Interviewer: A tryptophan on one strand of Spore-associated protein A, from Streptomyces, stands out in the site this antibody Fv faces. Here is the target: MKSTRRTVTTAAALAALALSGTLAATAPASAATPTQYNGACGAGYDVIRATPIRSSQSTVAATTFVTFNSIAGKVCAVTVRTTPGARVFMEVTLDTWPYSSGEAREAGSFTSYAGPVYKDVPDDGQCLTWSGSIDVYYNSENGNCT

And here are the starting VH and VL: VH: QVQLQESGPGLVKPSETLSLTCTVSGFSITDGRWHWVRQAPGKGLEWLGVILYTGRVEYNTPFTSRLTISVDTSKNQFSLKLSSVTAADTAVYYCARARHGAFDHWGQGTLVTVSS VL: EIVLTQSPDFQSVTPKEKVTITCRASQSVGDNLHWYQQKPDQSPKLLIKHAIPLESGIPSRFSGSGSGTDFTLTINSLEAEDAATYYCQQANIYPTTFGQGTKLEIK

Predicted starting complex, target first:
Amino acid sequence: MKSTRRTVTTAAALAALALSGTLAATAPASAATPTQYNGACGAGYDVIRATPIRSSQSTVAATTFVTFNSIAGKVCAVTVRTTPGARVFMEVTLDTWPYSSGEAREAGSFTSYAGPVYKDVPDDGQCLTWSGSIDVYYNSENGNCT
Amino acid sequence: QVQLQESGPGLVKPSETLSLTCTVSGFSITDGRWHWVRQAPGKGLEWLGVILYTGRVEYNTPFTSRLTISVDTSKNQFSLKLSSVTAADTAVYYCARARHGAFDHWGQGTLVTVSS
Amino acid sequence: EIVLTQSPDFQSVTPKEKVTITCRASQSVGDNLHWYQQKPDQSPKLLIKHAIPLESGIPSRFSGSGSGTDFTLTINSLEAEDAATYYCQQANIYPTTFGQGTKLEIK
């Protein structure tokens, strides 16, 4: 199911300008395709954070997106692979911070993305914490405090 | 309660292979990343490498030719082999669990002395 | 490789004093910087993950701050049991690296 996600490469052309380092006026054909949010959180969820997962200082292997639905009062996270391929360990987590309200997590062997996972928006001055993994690589951040 | 325990010989001769095993209890080895860190007497912490339960590894650059980290998921264990040791490899060796890059659980450490 | 430089290397302190330890990274690590306490003959113990949040069970006299390249661990009103060596660690990219350590002793 997740192994066959369609890549939205044309929409990602604007996201390609978010590549770190040098200006990518013309991305090489063999260069990394910028990771783009794939819509897996569903209708009404809009991206509020994008956290790159690096396999080197210059290479983003995947990105964890945090999305928000103001009508539902929920946040959602997905980890999306920069370049889909053979199945590899991937993970996404989402929780409240600094005190956990129960970590929402998906991990497994995927071709394109892990998630979605959902949490209610914190209502007590807490923040969100989220993480993602691809292979041995990971990243995490905290933010979006209420 | 999650516990990590290092085991293996405390004395290794120069040029031989240092071999250690970390036994994990309280968590499945599929939950986290499994690291080896060492500390020479009176010195700071030095990261050696990491393994994921799938067998995928990453090694610190100086050790790539001598270090092998392996995992046995059926025993909930992971292991370290460091070949061609010298006195410079004398250290306390720690196994550790990481979530999101932070080492939230450590073994108690085992001193390995390299001496003839 | 990202080098972490702690300051000071060593400090002799009296109880109830405020102690500040800094960690400077050679490149930005975002908030992927963690702090550990190590008492003599013990394993390191995680104090603070991701620059600011305290790990569960850590006393509120400890606090972390910073992002990017400059980070601070603060102990407000030091207690005798806080005599230890403190390490910062960056986990932004492999190889993960540690600072050289800061040793606190009680006067």

How do they meet?

Designer: Numbering sequentially along each chain, that tryptophan is target W97, and it lies against CDR-L2. CDR-H2 meets target F89, while loops from both VH and VL run along the target stretch from D135 to S140. Every structure here is predicted, and every verdict on binding is computed from the modelled interface rather than measured.

Interviewer: What does VH L52W do? The leucine, in CDR-H2, rests against target F89.

Designer: It brings a large predicted loss. The mutant has no reliable placement on the target, so there are no new contacts to interpret. The indole may simply be too bulky for the space beside F89. Leucine stays.

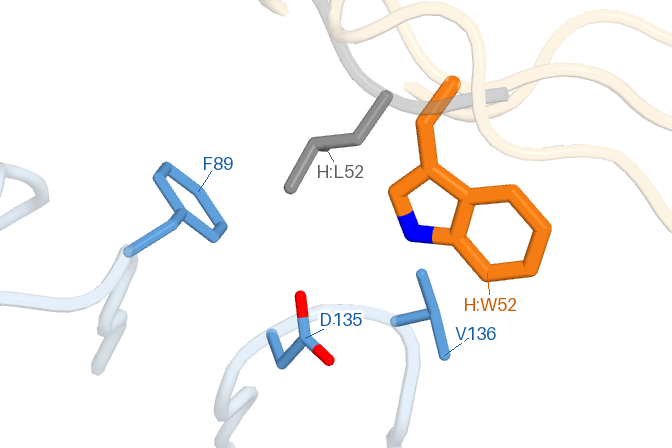
VH L52W near target F89, D135 and V136, with the old side chain in gray, the new one in orange and target residues in blue. These views use one predicted model apiece and draw its polar contacts as dashes; the text goes by what most predictions agree on, which may be fewer bonds.

Interviewer: And VH D31S, in CDR-H1, where the aspartate only grazes target R105?

Designer: That mutant is expected to be a weaker binder, so aspartate remains. Its pose is uncertain, and so slight a contact hardly explains the result. One possibility is that the negative charge attracts R105 from a distance, which serine cannot do.

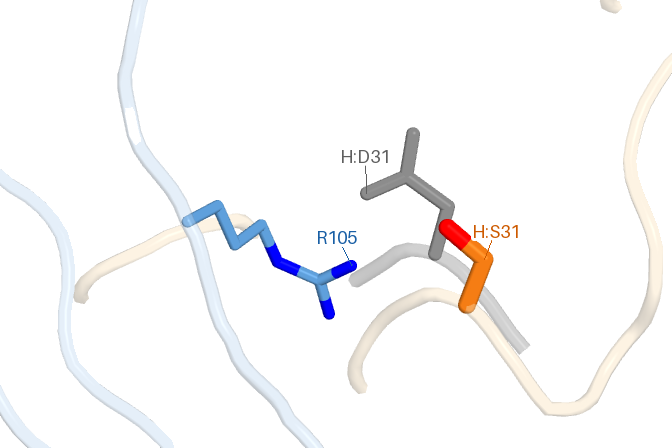
VH D31S beside target R105.

Interviewer: VH Y53 in CDR-H2 also leans on target F89. How does Y53L fare?

Designer: It is predicted to be damaging and is set aside. No trustworthy complex emerges, but I would infer that a flat aromatic ring fits against F89 in a way that branched leucine cannot, although leucine is hydrophobic too.

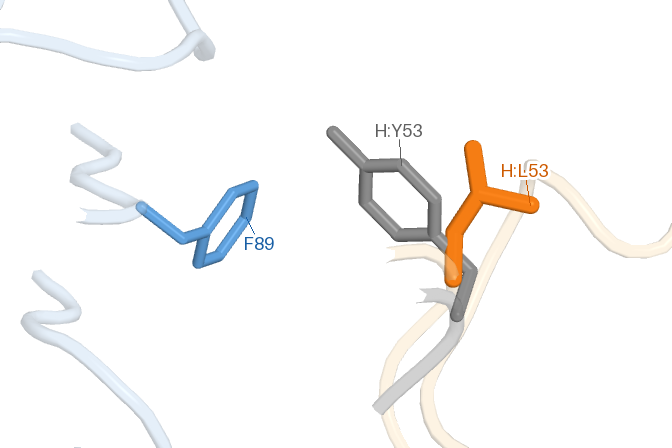
VH Y53L beside target F89.

Interviewer: In the same loop, VH R56 lies against target D135 and V136, forms a salt bridge with D135 and hydrogen bonds to target Y137. What about R56Y?

Designer: The result is a predicted loss, with no dependable binding geometry, and it is not kept. Tyrosine gives up the positive charge while remaining bulky, and its rigid ring may fit poorly against this target loop.

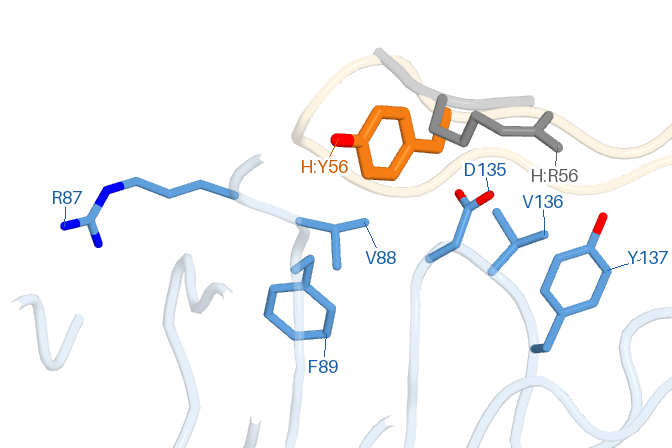
VH R56Y with target F89, D135, V136 and Y137.

Interviewer: And if that arginine, with the same contacts, becomes serine, in VH R56S?

Designer: This mutant is expected to be a much stronger binder, and it becomes the working design. Serine hydrogen bonds to target D135. The arginine's other contacts go, as does a salt bridge between VH R33 and target E91, so the contacts alone do not explain the gain. Since serine outranks both arginine and tyrosine, the position probably suits a small polar group that reaches D135 without crowding it.

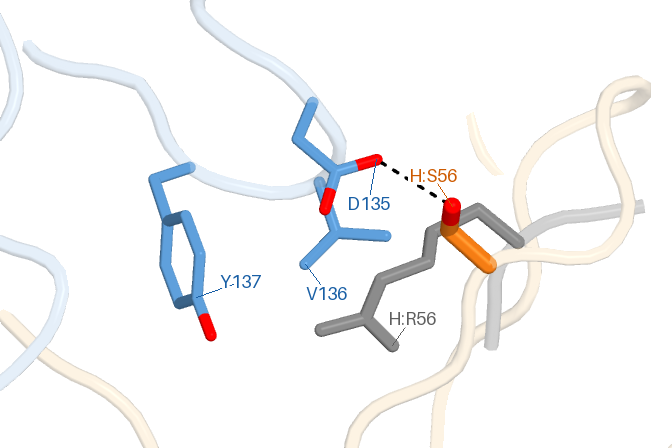
VH R56S with target D135, V136 and Y137.

Interviewer: What happens when VH R33K and VL I93L come together? In the working design, R33 of CDR-H1 hydrogen bonds to target S133 and the backbone of D135, V136 and Y137, and presses against V136 and Y138. I93 of CDR-L3 touches target R54, S56 and Q57.

Designer: The pair is predicted to be advantageous, and both substitutions are carried forward. Lysine loses the backbone bonds but keeps the S133 bond and the packing, and it forms a salt bridge with target E91. Leucine touches only Q57. The charge pairing may help, but neither substitution appears alone, so neither can take the credit.

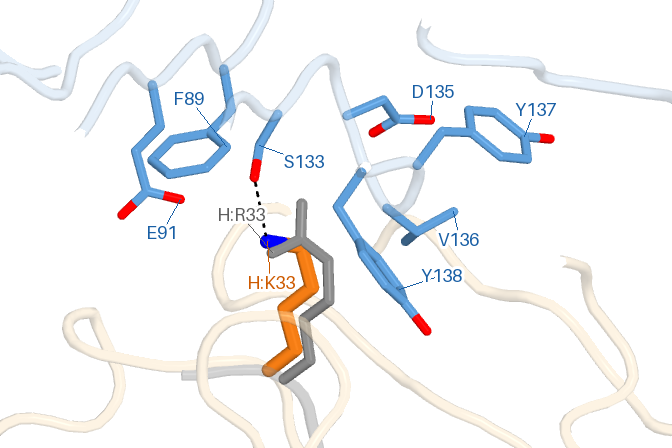
VH R33K with target E91, S133, V136 and Y138 among its neighbours.

Interviewer: VL Y94, in CDR-L3, hydrogen bonds to the backbone of target V136 and lies across V136, Y137 and Y138. What does Y94N do?

Designer: It is expected to make a weaker binder, so tyrosine stays. Asparagine only brushes V136 and Y137. VH K33 also loses its packing on V136 and Y138, and VH E58 loses a hydrogen bond to Y137. A small polar side chain probably leaves this largely hydrophobic patch poorly covered.

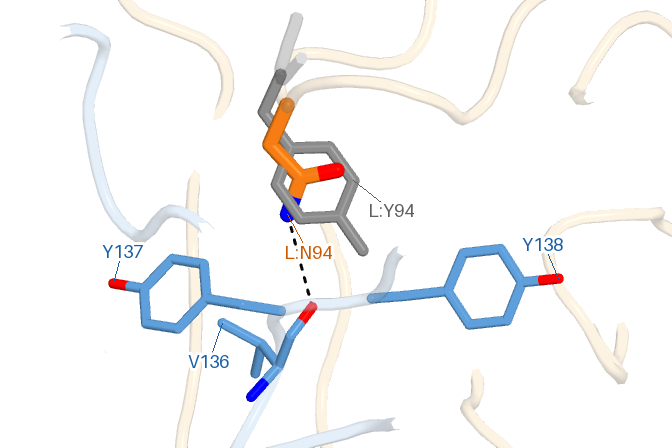
VL Y94N facing target V136, Y137 and Y138.

Interviewer: How about replacing the same tyrosine through VL Y94I?

Designer: That is predicted to be tolerated, with no clear change, and the working design keeps tyrosine. Isoleucine still sits against target V136 and Y137 but lacks the backbone bond and the Y138 contact. Around target Y138, VH H100 gains contacts while VH K33 and VL A91 give some up. Set beside asparagine, this suggests that hydrophobic coverage matters more here than the tyrosine's hydrogen bond.

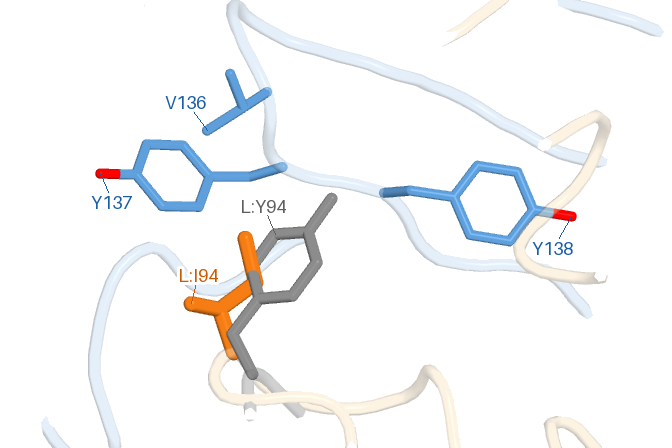
VL Y94I facing target V136, Y137 and Y138.

Interviewer: Take VL N32D with VL I52A. N32 of CDR-L1 hydrogen bonds to target N139 and S140, and I52 of CDR-L2 rests on target W97.

Designer: Together they give a predicted loss, and neither is kept. Both new side chains make only glancing contact with those partners, and VL Y94 slips off target Y138. Aspartate lacks the amide's hydrogen bond donor, and alanine offers the indole little surface. Either or both could be responsible.

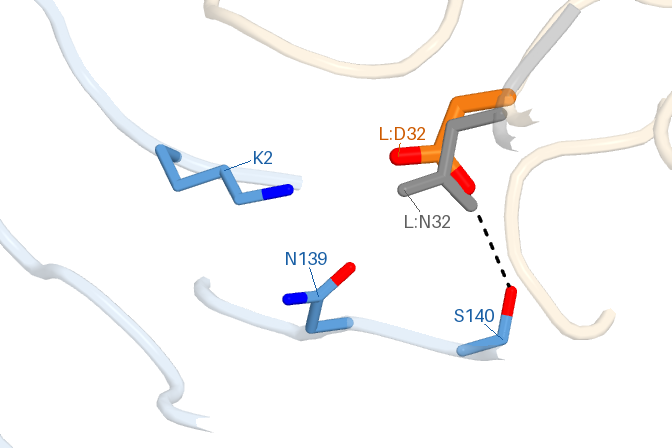
VL N32D near target N139 and S140.

Interviewer: What of VH L52F with VL Y94L? The leucine now touches target F89 and D135, and the tyrosine still spans target V136 to Y138.

Designer: The combination is predicted to be damaging, leaving the working design unchanged. Phenylalanine contacts only F89, and the new leucine only Y137. VH Y53 comes away from F89, and VH K33 loses its salt bridge with target E91. A larger residue at VH 52 may disturb its neighbours, which would fit the tryptophan mutant, but the VL substitution could matter as much.

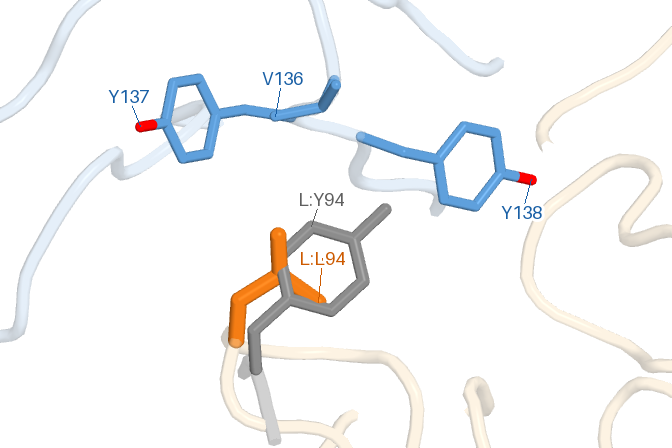
VL Y94L facing target V136, Y137 and Y138.

Interviewer: And VL D31L with VL L93H? D31, in CDR-L1, hydrogen bonds to the backbone of target N142, while L93 touches target Q57.

Designer: This mutant is expected to be a weaker binder and is dropped. The new leucine reaches target W97 and N142 but loses the hydrogen bond, and the histidine finds no consistent partner. The backbone of VL H50 also loses its bond to N142. The added packing may not repay those losses, though the two substitutions cannot be separated.

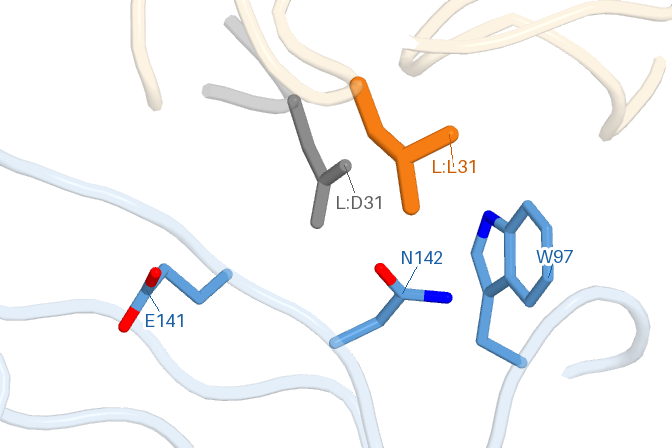
VL D31L with target W97, E141 and N142.

Interviewer: VL Q27, in CDR-L1, only skims target Q57 in the working design. What does Q27G change?

Designer: Predicted binding is essentially unchanged, and glutamine stays. Glycine makes no lasting contact with the target, which suggests that this peripheral interaction contributes little.

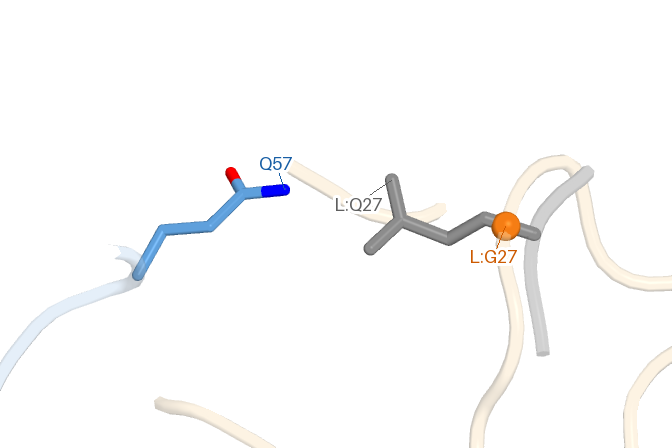
VL Q27G near target Q57.

Interviewer: VL P53, in CDR-L2, sits against target W97. How does P53R fare?

Designer: It yields a predicted gain and joins the working design. Arginine keeps the W97 contact, reaches target T129 and hydrogen bonds to target S140 and N142. Neighbouring VL I52 now also touches target N142 and C145, although VL H50 loses its bond to S140 and VH H100 leaves target T93. Arginine probably suits this mixed surface because it can lie along the indole while its tip donates hydrogen bonds, which proline cannot.

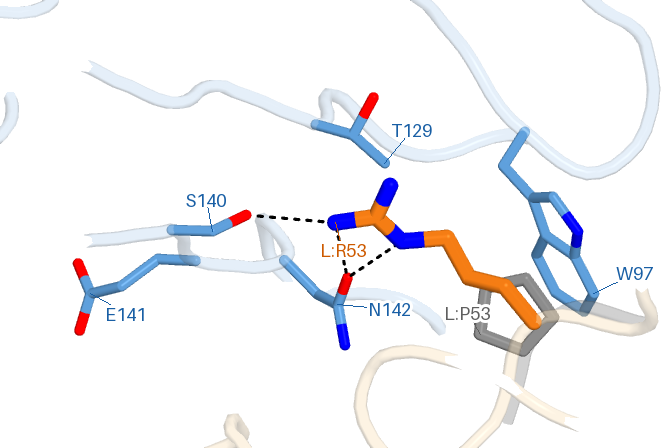
VL P53R with target W97, T129, S140 and N142.

Interviewer: With that isoleucine against target W97, N142 and C145, what does VL I52F do?

Designer: It is predicted to be tolerated, without a clear advantage, so isoleucine remains. Phenylalanine keeps W97 and N142 and touches target C127 in place of C145. Either hydrophobic side chain seems able to cover this surface.

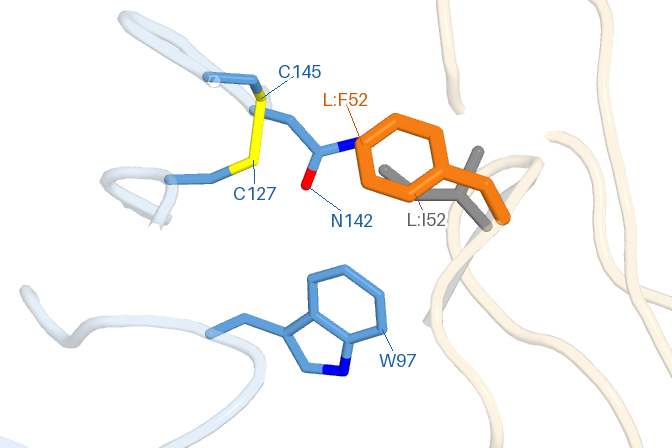
VL I52F with target W97, C127, N142 and C145.

Interviewer: Which design comes out best overall?

Designer: The one carrying VH R33K, VH R56S, VL P53R and VL I93L. Its interface is modelled with confidence, and it is expected to be a much stronger binder than the start. Its sequence is: VH: QVQLQESGPGLVKPSETLSLTCTVSGFSITDGKWHWVRQAPGKGLEWLGVILYTGSVEYNTPFTSRLTISVDTSKNQFSLKLSSVTAADTAVYYCARARHGAFDHWGQGTLVTVSS VL: EIVLTQSPDFQSVTPKEKVTITCRASQSVGDNLHWYQQKPDQSPKLLIKHAIRLESGIPSRFSGSGSGTDFTLTINSLEAEDAATYYCQQANLYPTTFGQGTKLEIK

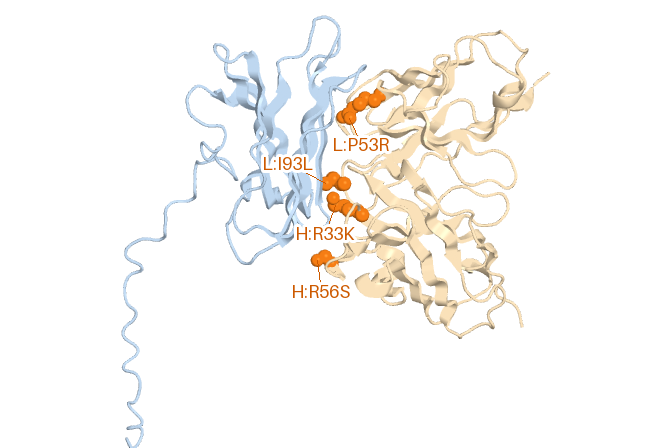
The whole final complex, with the target in pale blue, the binder in pale orange and the side chains that differ from the start as orange spheres.

Interviewer: So what does this target want from a binder?

Designer: On VH, the predictions favor leucine at 52 and an aromatic ring at 53 against target F89, a small polar residue at 56 for target D135, and aspartate over serine at 31. VH K33 meets target S133, V136 and Y138, though its support comes only in company with VL L93, and its salt bridge is absent from the final model. VH E58, R99 and H100 contact target Y137, E103 and S131 respectively, but no mutant tests them.

On VL, they favor tyrosine or isoleucine at 94 over target V136 and Y137, and arginine at 53 to span target W97 and its polar neighbours. Isoleucine and phenylalanine both serve at VL 52, and VL 27 can do without its side chain.

They argue against tryptophan at VH 52, leucine at VH 53, bulky residues at VH 56 and asparagine at VL 94. Less certainly, because the evidence comes from paired substitutions, they also discourage shrinking VL 52 to alanine or giving up the hydrogen bonds of VL D31 and N32.